Q: What is the target, and where does the binder sit?

A: It is a helix-turn-helix domain-containing protein from Cyanophyceae, possibly just one domain of it. The site is a broad, mostly helical surface mixing hydrophobic and polar side chains.

Q: The target sequence is: MSEAQQHQQLLELHNQMFMSPQDFSYRWGLSYEELAKICAISKSTAYHWLGGQASRREAGLPYQRIMAVADFLFTNAEVINPLLEQWHNSQPPN

The starting design, an 83-residue minibinder, is: SERERLAALVFAFFFSPEGQELLFKDAIEEGADDPDTPKTVEEPAKSFREHVFERLARKSGSIVLSSDEAEELAAAILELLAQ

How are its variants judged?

A: Each is compared with the baseline, the best design so far. All structures and effects on binding described here come from computational prediction, not from experiments.

Q: The first round changes the binder by Arg5→Ala, Ala7→Glu and Leu73→Tyr. What happens?

A: The rank is about the same, so the baseline stays. Tyr73 adds hydrogen bonds to the target backbone at Ile80 and Leu84, but position 7 loses target Phe72, and binder Arg3 loses its hydrogen bond to target Asn76. Position 5 makes no steady contact either way. Gains and losses may cancel.

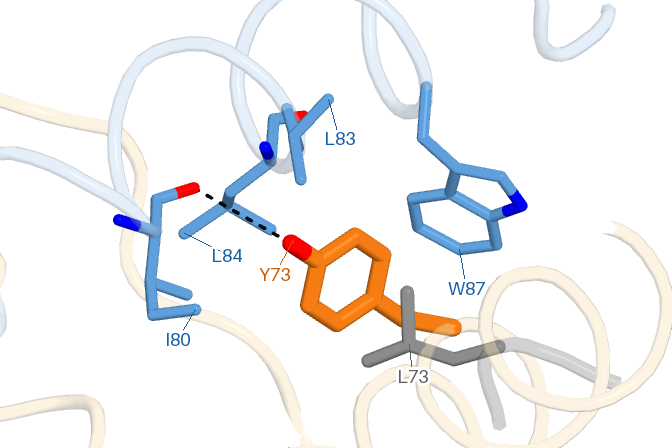
Leu73→Tyr near target Ile80, Leu83, Leu84 and Trp87, with the old side chain gray, the new one orange and target residues blue. Only one of the repeated predictions is pictured each time, with dashes for its possible hydrogen bonds; some don't hold up in repeat predictions, and the text doesn't count them.

Q: What about Phe48→Trp, in helix 3?

A: It is predicted to be harmless, and is not kept. Both rings touch target Ile38 and Ile66; tryptophan also reaches Val69, Ala70 and Leu73 there, without evident benefit.

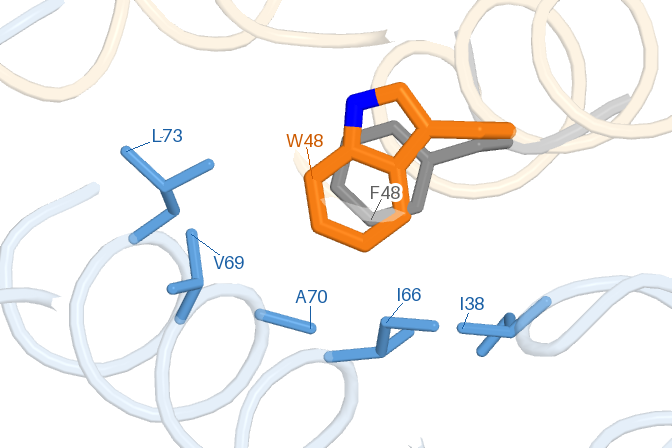
Phe48→Trp beside target Ile38, Ile66, Val69, Ala70 and Leu73.

Q: And Phe14→Tyr, in helix 1?

A: This ranks higher and becomes the baseline. The ring stays against target Val69, while a simple contact with target His14 becomes a hydrogen bond. Tyrosine probably suits this spot because it serves both a hydrophobic and a polar neighbor.

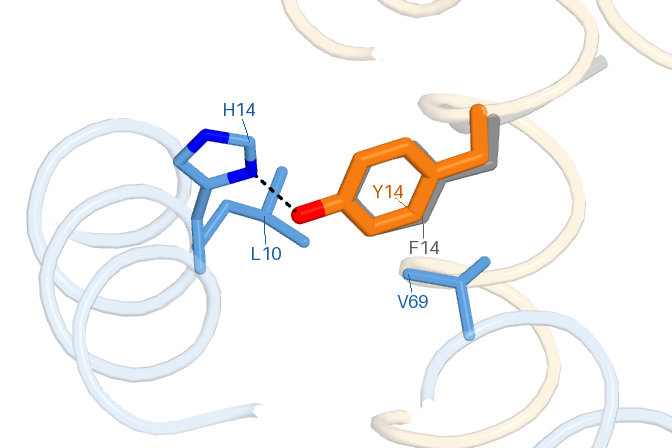
Phe14→Tyr with target Leu10, His14 and Val69.

Q: How do Pro44→Ala, Lys59→Leu and Leu73→Ala fare together?

A: They are predicted to be helpful, and all carry forward. In helix 3, Lys59 touches target Ala77, whereas leucine also meets target Trp28 and Phe74, a plausible hydrophobic gain. Ala73, in helix 4, gives up target Leu84 but keeps Trp87, and position 44 still only grazes target Ala40. No single replacement can take the credit.

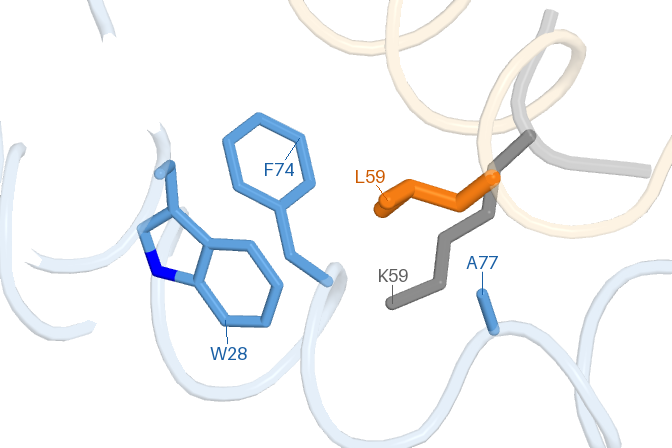
Lys59→Leu with target Trp28, Phe74 and Ala77.

Q: What does Pro38→Phe do?

A: It leaves the rank about level and is not adopted. Either loop residue rests on target Ala40, and the larger ring finds no new partner.

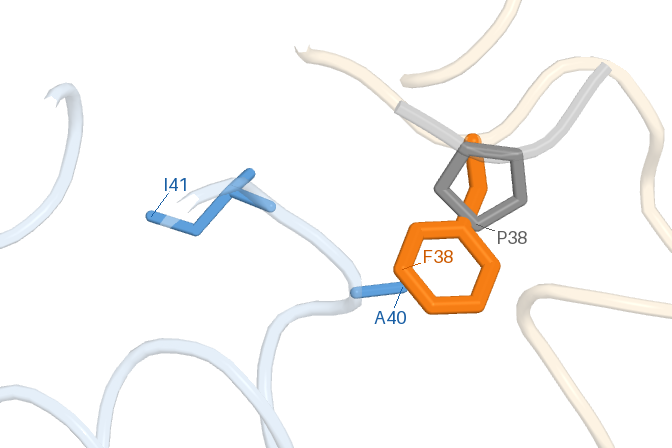
Pro38→Phe near target Ala40 and Ile41.

Q: And Phe13→Ser with Arg55→Asp?

A: The pair is predicted to be harmless; the baseline stands. Serine still touches target Leu10. In helix 3, Asp55 loses arginine's hydrogen bond to the backbone of target Trp28, and puts a like charge near target Glu34 in place of a salt bridge. The contacts do not explain why this is tolerated.

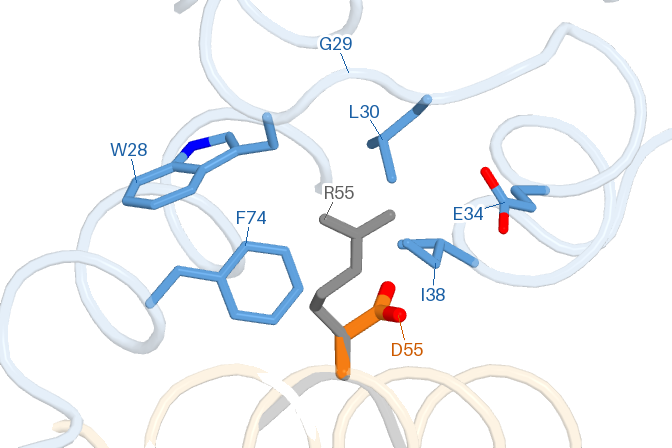
Arg55→Asp among target Trp28, Leu30, Glu34 and Phe74.

Q: How does Ala27→Val do, in helix 2?

A: It ranks about equal and is set aside. Valine extends the contact from target Tyr63 to Pro62 and Ile66, but a backbone hydrogen bond to Tyr63 disappears, perhaps offsetting that.

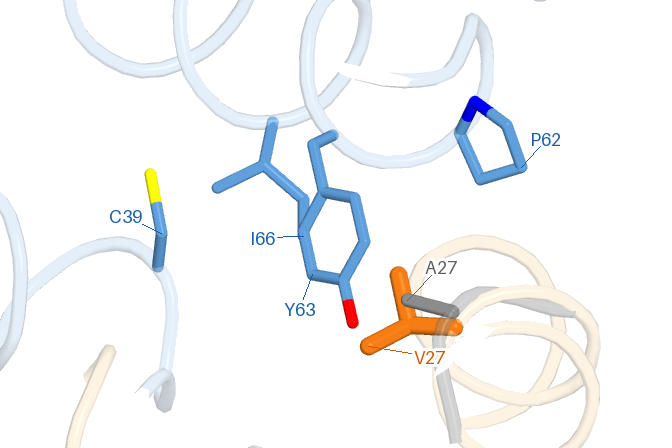
Ala27→Val with target Cys39, Pro62, Tyr63 and Ile66.

Q: And Asp36→Glu?

A: The prediction is neutral, so aspartate stays. The longer loop side chain lies against target Ser42 instead of merely brushing it, which seems to matter little.

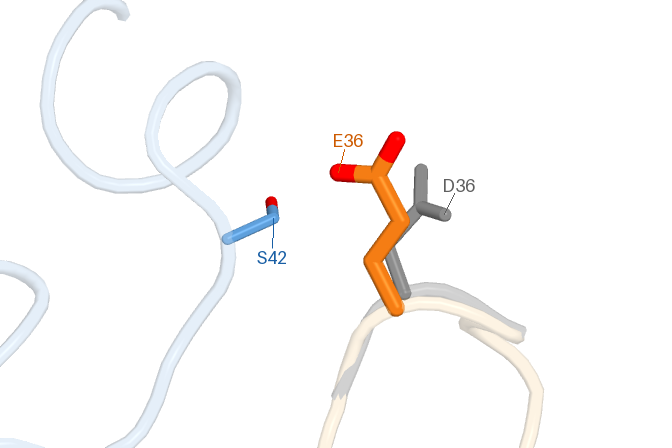
Asp36→Glu beside target Ser42.

Q: What comes of Ser62→Tyr, in the loop after helix 3?

A: The rank hardly moves, and serine remains. Tyrosine touches target Asn81 and Glu85 but lacks serine's hydrogen bond to Glu85. Binder Ser60 gains one to the backbone of target Ala77, possibly compensating.

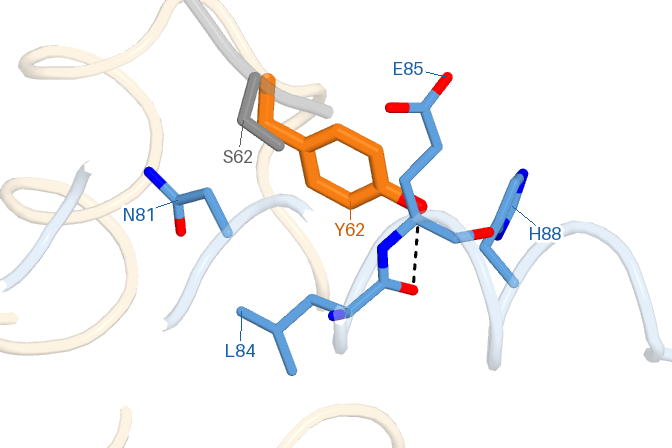
Ser62→Tyr near target Asn81, Leu84, Glu85 and His88.

Q: What about Ser47→Trp, in helix 3?

A: It is predicted to be harmless, but does not carry forward. A hydrogen bond to the backbone of target Lys37 gives way to packing against that residue and target Ala40, apparently an even trade.

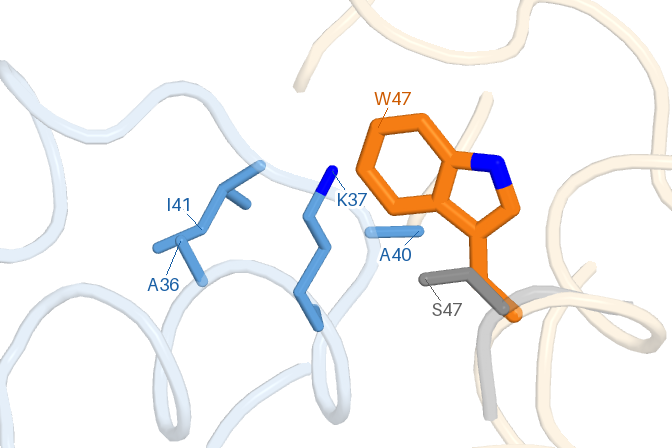
Ser47→Trp with target Ala36, Lys37, Ala40 and Ile41.

Q: The next round pairs Leu22→Phe with Glu69→Ser. How does it rank?

A: Lower, so both are dropped. Phe22, in helix 2, keeps target His14 and adds Leu11, while Ser69, in helix 4, still touches target Trp87. These contacts do not account for the decline.

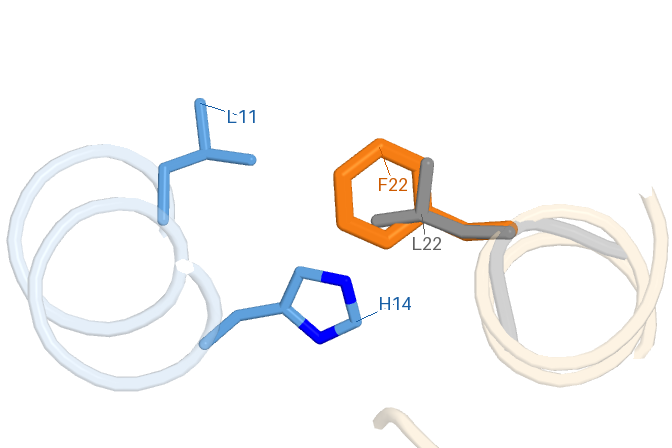
Leu22→Phe beside target Leu11 and His14.

Q: And Ser62→Leu?

A: It ranks alongside the baseline, which stays. Like tyrosine, leucine touches target Asn81 and Glu85 without the hydrogen bond, suggesting that bond is dispensable.

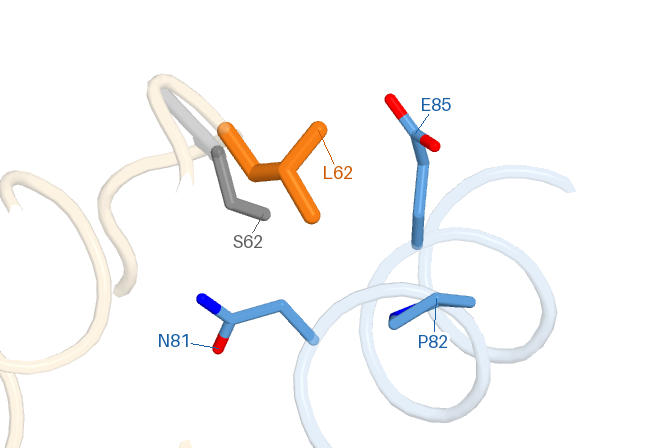
Ser62→Leu near target Asn81, Pro82 and Glu85.

Q: What happens with Phe13→Tyr and Phe53→Met?

A: The design ranks far higher and becomes the baseline. Position 13, in helix 1, still meets target Leu10, and position 53, in helix 3, still meets target Leu84, so the contacts leave the gain unexplained. Flexible methionine may fit better, or tyrosine may suit a partly exposed spot, but neither replacement is tested alone.

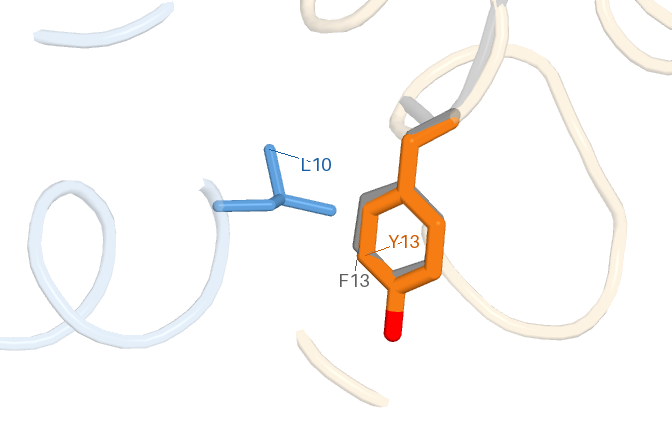
Phe13→Tyr beside target Leu10.

Q: And Ala7→Ile, Leu23→Gln and Met53→Phe?

A: That set is predicted to be very harmful and is discarded. In helix 2, Leu23 spans target Arg65, Ile66 and Val69, while polar glutamine retains only Ile66. Bulkier Ile7 reaches target Phe72 as binder Leu6 loses it. Phe53 still touches target Leu84, but undoes part of the previous round. Any of these could contribute.

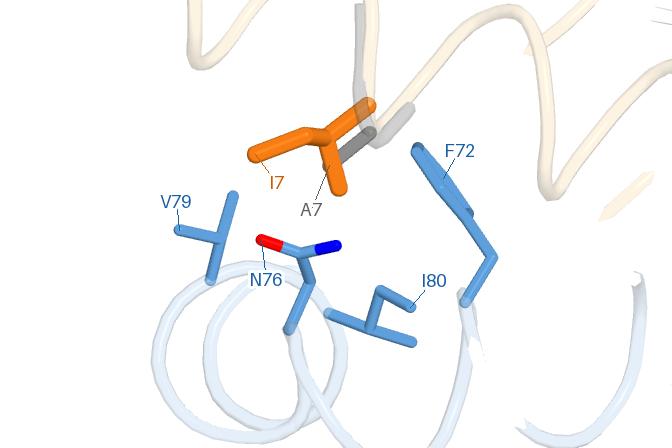
Ala7→Ile among target Phe72, Asn76, Val79 and Ile80.

Q: How about Val10→Met, Leu59→Ile and Ser62→Tyr?

A: The rank is essentially unchanged, and none is kept. Met10 adds target Leu10 and Met17 to its contact with Phe72, while Tyr62 has no steady partner here. Ile59 retains target Trp28, Phe74 and Ala77, so a similar aliphatic side chain seems acceptable.

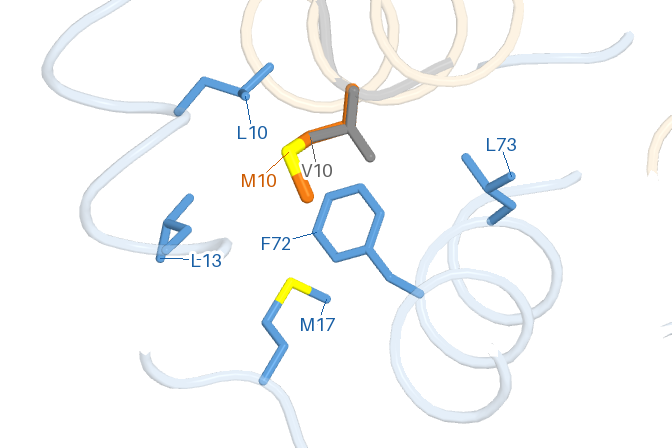
Val10→Met with target Leu10, Leu13, Met17, Phe72 and Leu73.

Q: What do Leu9→Phe, Leu56→Lys and Glu69→Met give?

A: A design that ranks far lower, leaving the baseline in place. Lys56, in helix 3, forms a salt bridge with target Glu85, but loses leucine's contacts with target Phe74 and Ala77 and its backbone hydrogen bond to Asn81. A charge probably suits that hydrophobic patch poorly. However, Met69 also loses target Trp87, and Phe9 adds target Leu10, so the cause is not isolated.

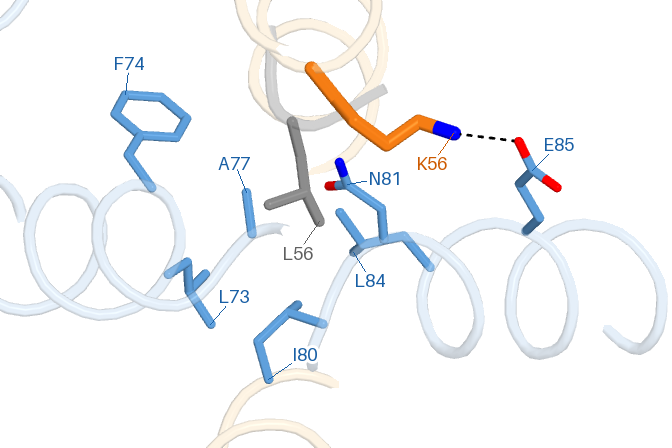
Leu56→Lys among target Phe74, Ala77, Asn81 and Glu85.

Q: And Leu59→Tyr with Ala73→Thr?

A: Together they are predicted to be strongly harmful, and neither is retained. Tyr59 keeps target Trp28 and Phe74 but loses Ala77, while Thr73 touches target Leu84 as well as Trp87. The larger ring may unsettle helix 3, where binder Val52 loses target Ile38, though threonine could share the blame.

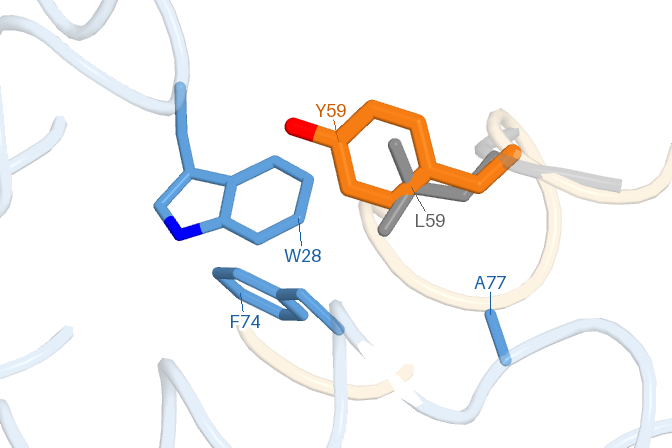
Leu59→Tyr with target Trp28, Phe74 and Ala77.

Q: What about Thr37→Met and His51→Glu?

A: They rank about the same, and the baseline holds. Met37 settles against target Ile41, where threonine makes only glancing loop contacts. Glu51 keeps target Lys37 and adds Ile38, but sits near the like charge of target Glu34, which may cancel any benefit.

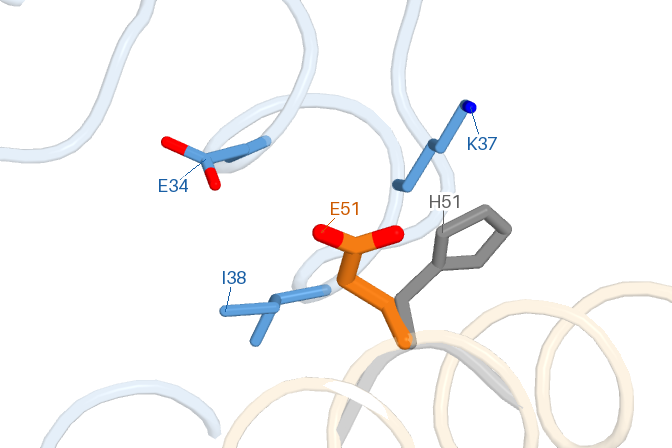
His51→Glu near target Glu34, Lys37 and Ile38.

Q: Which design is best overall?

A: The one carrying Phe13→Tyr, Phe14→Tyr, Pro44→Ala, Phe53→Met, Lys59→Leu and Leu73→Ala. It ranks far higher than the start, and its interface is predicted with confidence. Its sequence is: SERERLAALVFAYYFSPEGQELLFKDAIEEGADDPDTPKTVEEAAKSFREHVMERLARLSGSIVLSSDEAEEAAAAILELLAQ

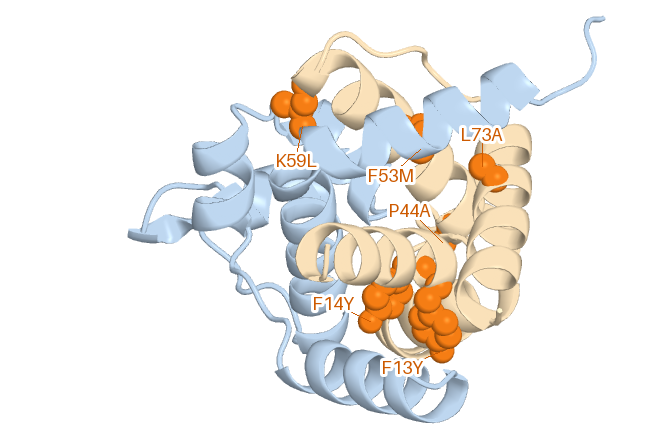
The final complex, with the target pale blue, the binder pale orange and side chains that differ from the start as orange spheres.

Q: What does this target want from a binder?

A: The predictions favor broad hydrophobic contact with well-placed polar groups. The clearest case is binder Tyr14, hydrogen bonding to target His14. Binder Tyr13 and Met53 are favored as a pair, against target Leu10 and Leu84. Combined rounds also point to aliphatic side chains on the binder: Leu23 against target Ile66 and Val69, Leu56 against target Phe74 and Ala77, and leucine or isoleucine at 59 beside target Trp28.

They disfavor sets containing a polar residue at binder position 23, a charge at 56, an aromatic ring at 22 or 59, or the loss of Glu69, though none is tested alone. Extra bulk at binder positions 27, 36, 38, 47, 48 and 62 brings no predicted gain in binding, even where it adds contacts.